Tuning a minibinder against a DUF445 family protein

A tryptophan sits on a loop of the target, just ahead of a helical stretch rich in proline, leucine and isoleucine. It marks one edge of a largely nonpolar site on this DUF445 family protein from Chloroflexota, represented here by a sequence that may be a single domain. The structures and binding effects described below all come from computer prediction, and none from experiment.

Target sequence: MSETVLPQADEELVAQVRGLLAGAPSSFEEYEAGEGRRAVVPADVTQATEAERALEHPQGILGWLWDQVARVAKMVICGPEVYDRLIVVSADEIKAKVDELLGELIARITDRLPVWLRPLVPLIRPIVAQAIAYEIHRALNQGLQTYCGVV

Starting binder, 68 residues: MDEYLYKLFKKKYKENKEEYKKAKKEVVKIYKEEYENDDDDDDEERKFQKSVFKFLLNIFKEIEKEDQ

Predicted complex (target, then binder):
């Protein structure tokens, strides 16, 4: 687990996630209200069973791509190299700490994406950024222990 | 939703054609290496993945036809 050399972060992706987290219109409100309408797959829709996603539902591909990113993001957030550094931070300081670690966090997430998804990232960067920001938001709002299921 | 992916690809095509071309080459390579020679028809997850890649390849074709 000792990684002394990190993958190089996608700087545009980091900037987009940082903007979403820094209080640019929140990913929830802007994501659901983008372009004046819902232009997003709500989280409860993307929580449908695997069988429902396999059906060619009109939102299936976007939701499926979102889920692939979200699962890796959660795996990294809840992994020892990130979780252990965040769990010791007070509630008042944790947002600043996440911002400080964001480059490393994004690099670890993108490095762990499936090989078939990595080349898509430059084409779908806004979706990737929103999925990552959404999972970070959930982790901070629920509390890391609850979000990661550690008790 | 699928129209949203088309808009994203088209925006990338216009704003950074080199990055678009590089990403497209990799997507085509993955499709040809992993999905085009489909012998695993009993795997629903893999069938869906193949359909996703076919859809993405079609987006590339539609965008490039418009540029002609």
């Amino acid at each position: 687990m000792s990684e002394t050399v990190l993958p190089q972060a996608d700087e545009e992706l980091v900037a987009q996630v940082r903007g979403l987290l820094a209080g640019a219109p929140s990913s929830f409100e802007e994501y659901e209200a983008g372009e004046g309408r819902r232009a997003v797959v709500p989280a409860d829709v993307t929580q449908a069973t695997e069988a429902e996603r396999a059906l060619e539902h009109p939102q299936g591909i976007l939701g499926w791509l979102w889920d692939q990113v979200a699962r890796v993001a959660k795996m990294v957030i809840c992994g020892p190299e990130v979780y252990d550094r965040l769990i010791v931070v007070s509630a008042d300081e944790i947002k600043a700490k996440v911002d400080e670690l964001l480059g490393e966090l994004i690099a670890r997430i993108t490095d762990r994406l499936p090989v078939w998804l990595r080349p898509l990232v430059p084409l779908i960067r806004p979706i990737v950024a929103q999925a990552i920001a959404y999972e970070i938001h959930r982790a901070l709002n629920q509390g890391l222990q609850t979000y990661c299921g550690v008790v | 939703m699928d129209e949203y992916l088309y808009k994203l690809f088209k925006k990338k095509y216009k704003e950074n054609k080199e990055e678009y071309k590089k990403a497209k080459k990799e997507v085509v390579k993955i499709y040809k290496e992993e999905y085009e020679n489909d012998d695993d028809d009993d795997d629903e997850e893999r069938k869906f993945q193949k359909s996703v890649f076919k859809f993405l390849l079609n987006i590339f074709k539609e965008i490039e036809k418009e540029d002609q």

That tryptophan is the target's Trp116. The binder meets the site with three helices: the first reaches target Ile61 to Leu65 and Leu123 to Ile127, the second follows Trp116 to Arg125, and the third spans Ile61, Trp64, Trp116, Leu120 and Leu123. Every swap is in the binder, and each variant is built on and compared with the current lead, initially the starting design.

The first variant, p.Phe55Met, is predicted to strengthen binding. On helix 3, methionine rests against target Ile61 as phenylalanine did, and binder Asp2 gains contact with target Leu62. A flexible chain may fit around the branched isoleucine more easily than a rigid ring. This becomes the current lead.

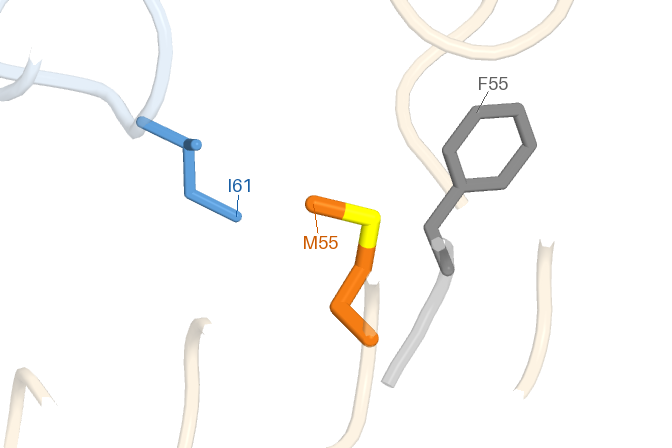
The p.Phe55Met swap beside target Ile61, with the old side chain gray, the new one orange and target residues blue. Only one of the repeated predictions is pictured each time, with dashes for its possible hydrogen bonds; the text counts only contacts that most of the models share.

Together, p.Phe9Met, p.Glu45Ser, p.Val52Tyr and p.Phe60Met are predicted to weaken binding greatly. Both phenylalanines lay against target Leu123, whereas Met9 meets target Ile124 and Met60 meets target Leu120. Tyr52 adds target Gly60 to valine's partners, Ile61 and Trp64, while Ser45 loses a faint contact. The binder sits differently, perhaps pushed by the bulky tyrosine or loosened around Leu123.

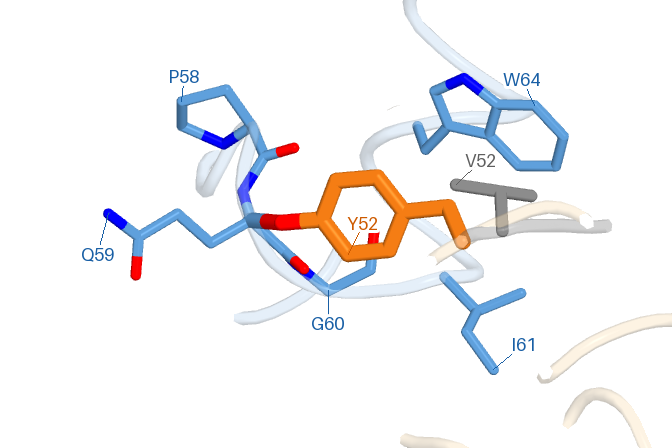
The p.Val52Tyr swap near target Gly60, Ile61 and Trp64, with the old binder overlaid on the new pose.

Combining p.Leu8Val with p.Glu45Gly is predicted to diminish binding sharply. Leu8, on helix 1, spans target Ile124, Pro126 and Ile127, but the shorter valine reaches only Pro126. Gly45 gives up a light brush with target Trp64 and Gln68 and may destabilize helix 3. Either swap could be responsible.

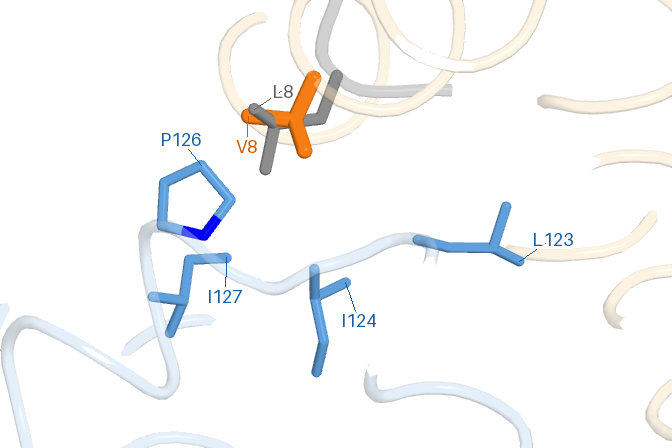
The p.Leu8Val swap facing target Leu123, Ile124, Pro126 and Ile127.

The loop swaps p.Asp2Asn and p.Asp38Leu are predicted to boost binding. Asn2 touches target Leu62 just as aspartate did, and position 38 stays clear of the target, so the contacts offer no explanation. Shedding negative charge from an acid-rich binder might help. Both swaps enter the current lead.

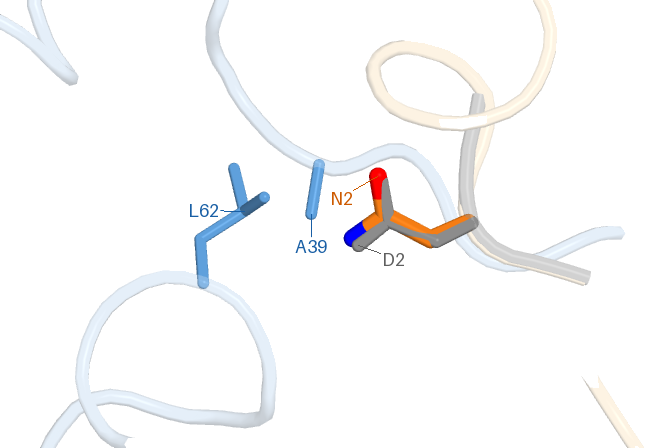
The p.Asp2Asn swap near target Ala39 and Leu62, with the old binder overlaid on the new pose.

With p.Phe53Tyr, predicted binding is essentially unchanged. The helix 3 ring still leans on target Trp116, and its new hydroxyl forms a hydrogen bond to that residue's backbone, while binder Val27 loses target Leu120. A new hydrogen bond need not pay, since both partners must give up water to make it. Phenylalanine stays.

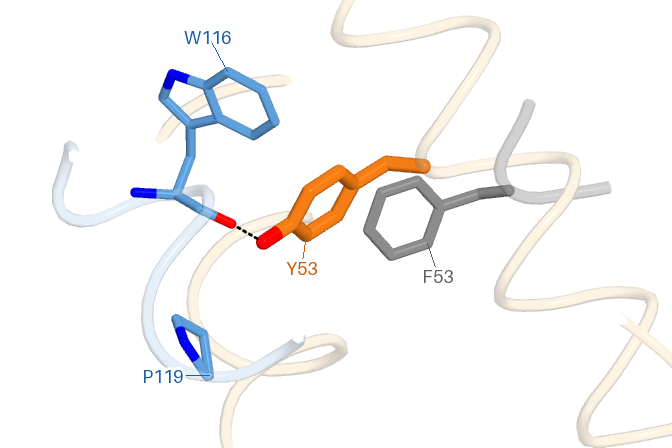
The p.Phe53Tyr swap beside target Trp116 and Pro119.

Pairing p.Lys7Arg with p.Lys54Glu leaves predicted binding about level. Neither position, on helices 1 and 3 respectively, holds a lasting contact with the target before or after, which may be why even a charge reversal passes unnoticed. Neither swap is kept.

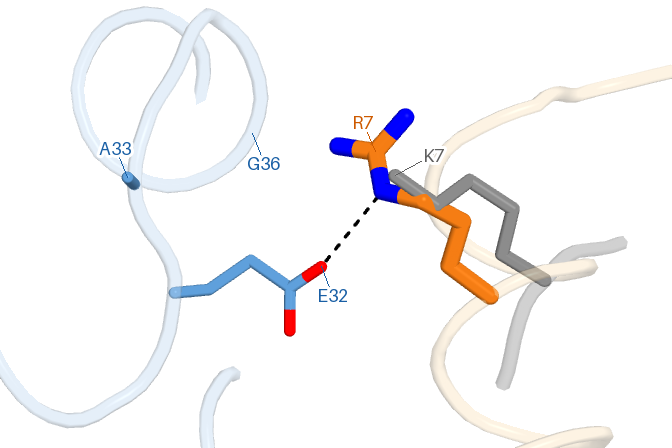
The p.Lys7Arg swap with target Glu32, Ala33 and Gly36.

A variant carrying p.Glu19Arg, p.Glu26Gln, p.Lys54Leu and p.Leu56Val is predicted to weaken binding. On helix 2, Glu19 touches target Pro122 and forms a salt bridge with target Arg125, though it lies near the similarly charged target Glu12. Arginine abandons the former partners to pair with Glu12. Gln26 loses target Pro119, Val56 touches target Leu123 as well as Leu120, and Leu54 remains outside the interface. The binder moves, and helix 1 loses contact with target Leu65 and Ile127, so the new salt bridge may not cover the losses.

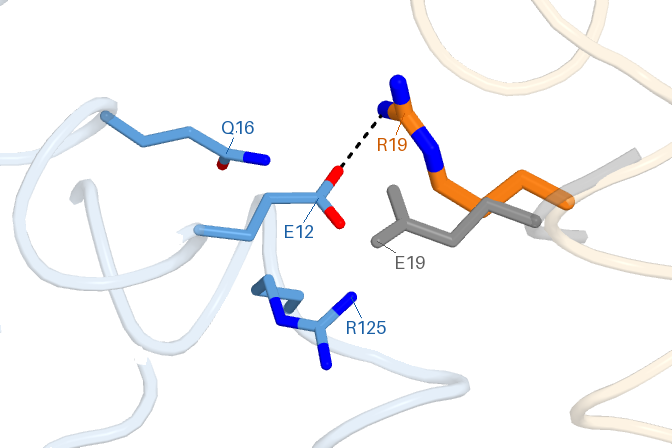
The p.Glu19Arg swap among target Glu12, Gln16 and Arg125, with the old binder overlaid on the new pose.

The set p.Glu19Met, p.Gln49Asn, p.Phe53Tyr and p.Lys54Glu is predicted to diminish binding severely. Met19 keeps target Pro122 but cannot pair with target Arg125. Gln49 touches both target Trp64 and Trp116, and the shorter asparagine retains only Trp116. Because the Tyr53 and Glu54 swaps appeared in earlier neutral variants, suspicion falls on positions 19 and 49.

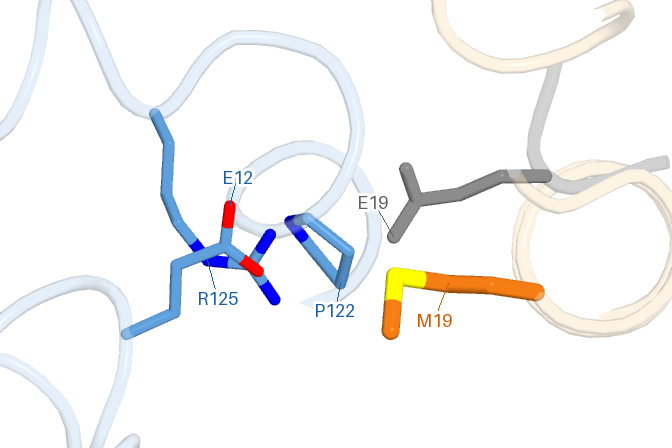
The p.Glu19Met swap near target Glu12, Pro122 and Arg125.

Introducing p.Phe9Tyr, p.Glu19Asp, p.Ala23Glu and p.Met55Ile is predicted to weaken binding drastically. No reliable placement emerges, so the new contacts are unknown. In the current lead, Phe9 and Ala23 both touch target Leu123, where a hydroxyl or carboxylate would plausibly be unwelcome. Aspartate may also fall short of target Arg125, and branched Ile55 may fit target Ile61 less well.

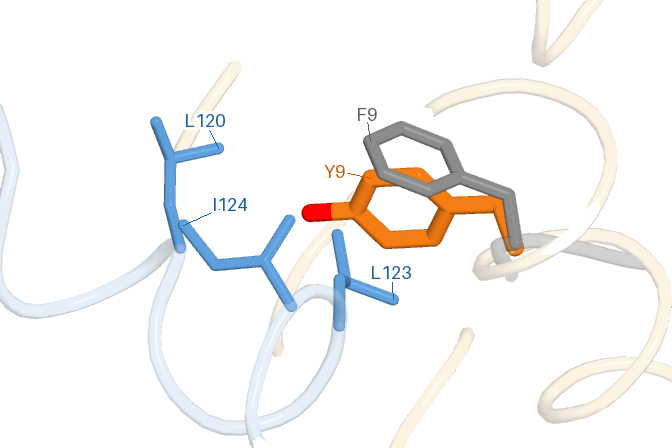
The p.Phe9Tyr swap near target Leu120, Leu123 and Ile124, with the variant overlaid on the earlier pose.

When p.Glu3Tyr, p.Leu8Phe, p.Val27Met and p.Met55Trp come together, they are predicted to diminish binding heavily. The binder's position is again uncertain. Glu3 had no firm partner, but the other swaps enlarge side chains already nestled against target Ile124, Leu120 and Ile61, respectively. Overcrowding is a reasonable guess.

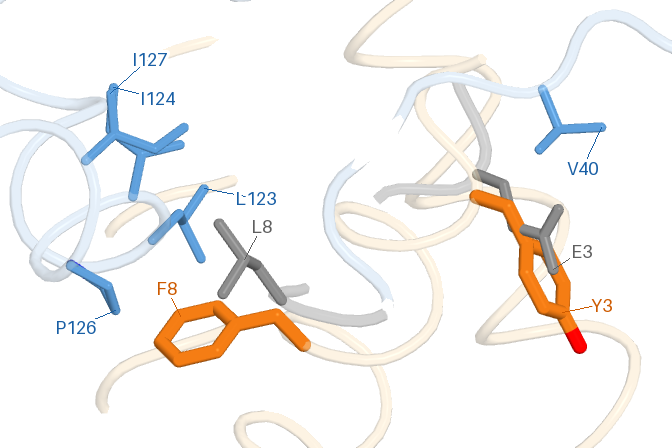
The p.Leu8Phe and p.Glu3Tyr swaps near target Val40, Ile124, Pro126 and Ile127, with the variant overlaid on the earlier pose.

The pair p.Leu5Glu and p.Phe53Glu is predicted to weaken binding greatly, and the complex cannot be modelled with confidence. Leu5 had covered target Leu62 and Leu65, and Phe53 target Trp116. Glutamates here would probably have to bury their charges against nonpolar surfaces, a costly arrangement.

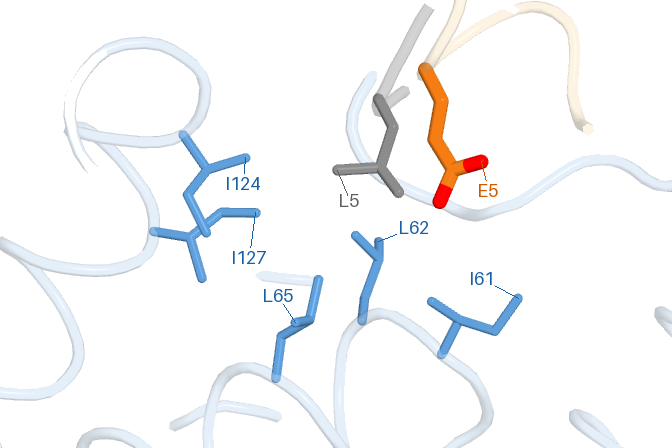
The p.Leu5Glu swap near target Ile61, Leu62 and Leu65, with the variant overlaid on the earlier pose.

On its own, p.Phe48Lys has little effect on predicted binding. In the current lead, this helix 3 ring touches target Arg53 and Trp64. Lysine keeps Trp64, perhaps through the hydrocarbon part of its chain, and binder Asn2 picks up target Ile61. The ring seems dispensable, but the swap is not adopted here.

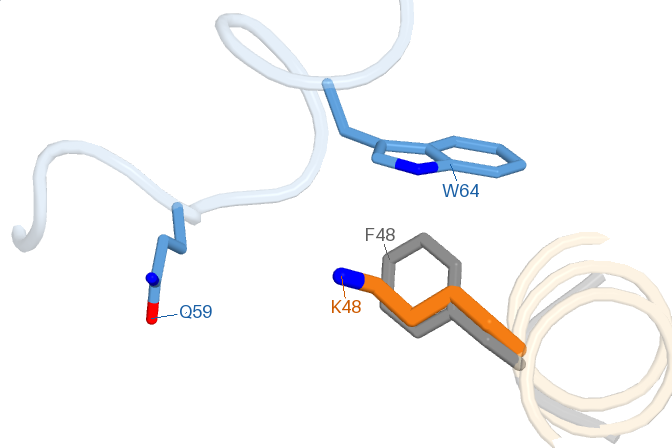
The p.Phe48Lys swap beside target Gln59 and Trp64, with the old binder overlaid on the new pose.

Tried singly, p.Lys7Arg leaves predicted binding much as it was. Arginine, like lysine, finds no stable partner. Binder Phe48 gains target Leu55 and binder Gln49 loses target Trp116, with no evident net effect. Lysine remains.

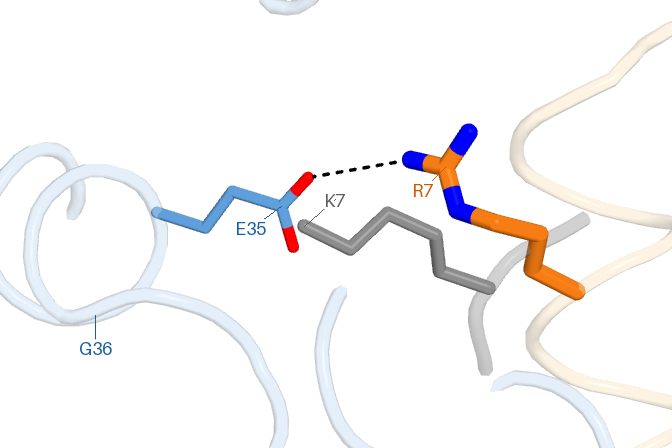
The p.Lys7Arg swap with target Glu35 and Gly36.

The combination of p.Lys12Val, p.Asp42Ala, p.Phe48Lys and p.Ser51Ala is predicted to strengthen binding. Val12 preserves helix 1's contact with target Leu123 while removing a positive charge near target Arg125. On helix 3, Lys48 now lies against target Leu55, and binder Ala51 touches the target's own Ala51, where serine had no partner. Loop position 42 stays free. Binder Val52 also gains target Leu55, and binder Asn2 and Leu5 gain target Ile61, although Val27 loses Leu120 on the target. Less repulsion and closer nonpolar contact may both contribute, but no single swap can take the credit. All four join the current lead.

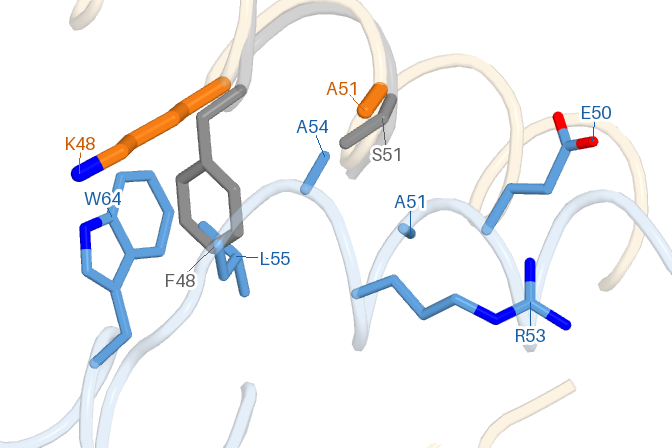
The p.Phe48Lys and p.Ser51Ala swaps near target Ala51, Arg53, Leu55 and Trp64.

The swap p.Glu3Leu makes no clear difference to predicted binding. Glu3, early in helix 1, now touches target Val40. Leucine does not, and binder Tyr4 loses target Arg37. These peripheral contacts seem to count for little, and glutamate is retained.

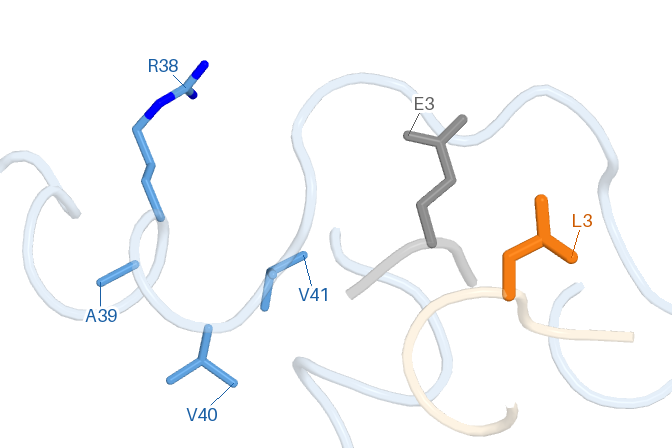
The p.Glu3Leu swap beside target Arg38, Ala39, Val40 and Val41.

Applying p.Phe9Leu, p.Glu26Gly, p.Lys48Leu and p.Leu56Gln is predicted to diminish binding steeply, leaving no trustworthy model of the complex. The original side chains met target Leu123, Pro119, Leu55 and Leu120, respectively. Losing the ring at position 9, loosening helix 2 with glycine or bringing a polar amide to Leu120 could each matter.

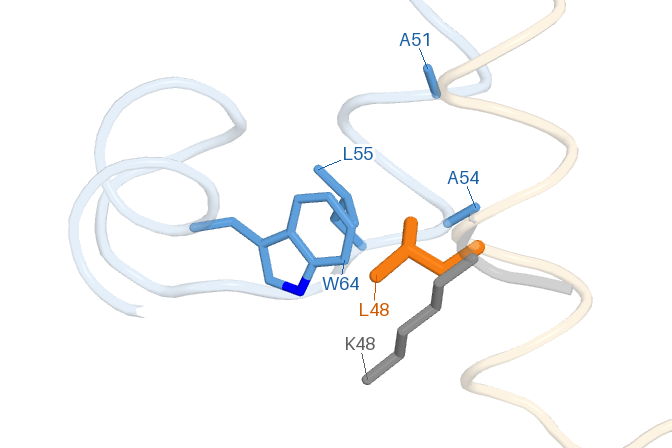
The p.Lys48Leu swap near target Ala51, Ala54, Leu55 and Trp64, with the variant overlaid on the earlier pose.

With p.Leu56Ala and p.Glu62Lys, both on helix 3, predicted binding holds roughly steady. Alanine only grazes target Leu120, which leucine met fully, and Lys62 drops a marginal contact with target Ala43. Binder Ile30 loses target Trp116, while binder Lys48 gains target Trp64. Position 56 apparently tolerates a small nonpolar residue, unless the lysine offsets a loss. The current lead stands.

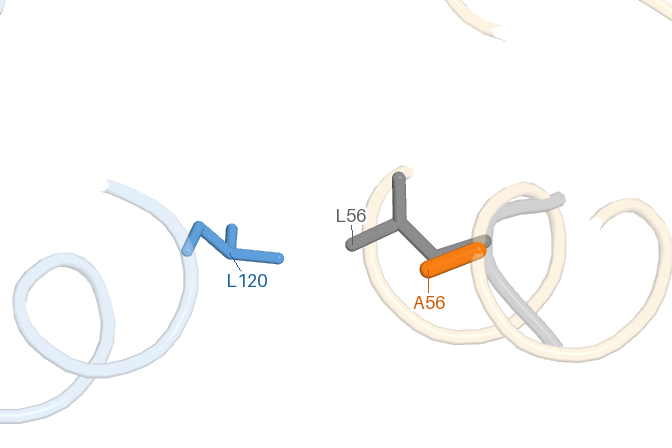
The p.Leu56Ala swap opposite target Leu120, with the old binder overlaid on the new pose.

After p.Asn16Asp, predicted binding stays about the same. This position lies in the loop between helices 1 and 2, and neither side chain engages the target, so the added charge probably faces water. The swap is left out.

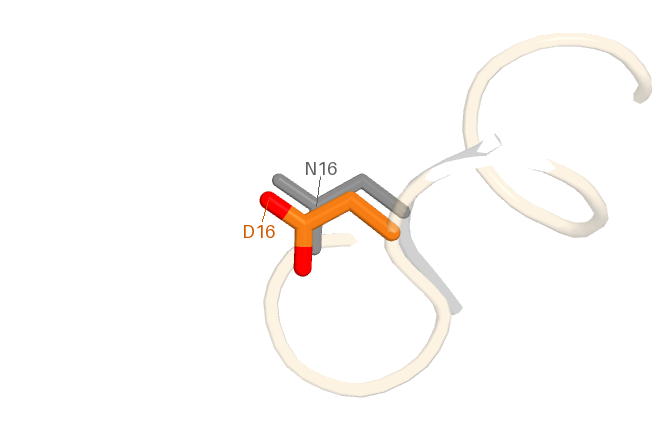
The p.Asn16Asp swap, with no target residue near enough to draw.

Making p.Glu45Leu alongside p.Ala51Gly is predicted to weaken binding. Leu45 only skims target Trp64, and Gly51 lacks the methyl group that touched target Ala51. Binder Tyr4 also loses target Arg37 and its hydrogen bond with target Tyr31. Glycine may loosen helix 3, but every variant replacing Glu45 has fared worse too, so the blame cannot be assigned.

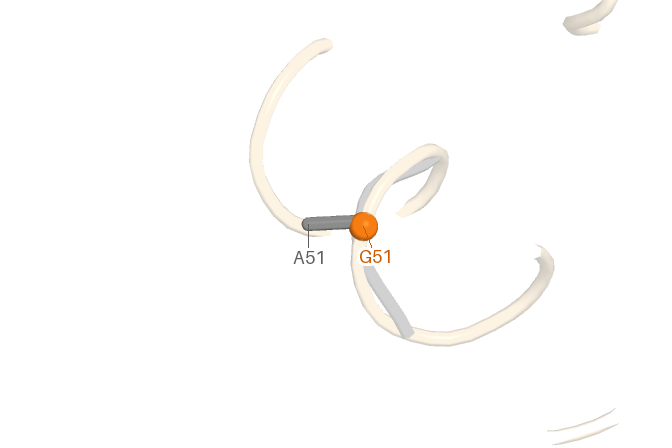
The p.Ala51Gly swap, with the old binder overlaid on the new pose and no target residue near enough to draw.

The best design overall carries p.Asp2Asn, p.Lys12Val, p.Asp38Leu, p.Asp42Ala, p.Phe48Lys, p.Ser51Ala and p.Phe55Met. It is predicted to bind far more strongly than the starting design, with a confidently modelled interface.

Final sequence: MNEYLYKLFKKVYKENKEEYKKAKKEVVKIYKEEYENLDDDADEERKKQKAVFKMLLNIFKEIEKEDQ

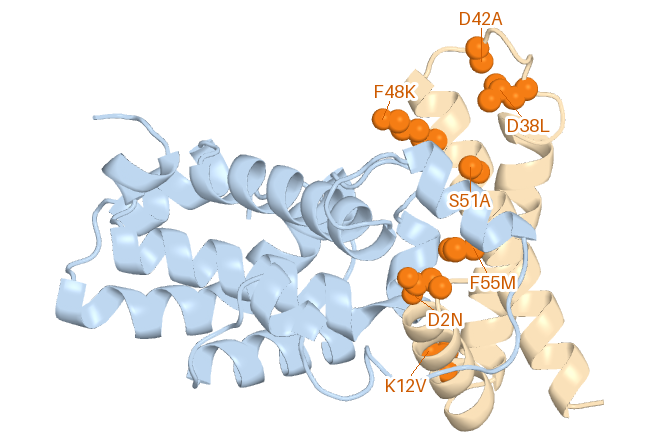
The final complex, with the target pale blue, the binder pale orange and side chains that differ from the start as orange spheres.

For this target, the predictions favor nonpolar side chains of well-matched size. Binder Leu5 covers target Ile61, Leu62 and Leu65, and Leu8 fits target Ile124, Pro126 and Ile127. Phe9, Val12, Ala23 and Phe60 surround target Leu123. On helix 3, the models favor small Ala51 opposite target Ala51, compact Val52 and flexible Met55 at target Ile61, and an aromatic ring at position 53 against target Trp116. Positions 48 and 56 appear more forgiving.

The polar residues worth keeping are binder Glu19, paired with target Arg125, and Gln49, reaching between the target's tryptophans, with Glu45 a cautious addition. Binder Tyr4 and Asn58 contribute modelled hydrogen bonds to target Tyr31 and Gln47, though neither is varied. The predictions argue against charges on the nonpolar patches, a positive charge near target Arg125, bulky rings at binder positions 8, 52 and 55, and glycine within helices. Most of this evidence comes from swaps made in groups, so each single-position preference remains an inference.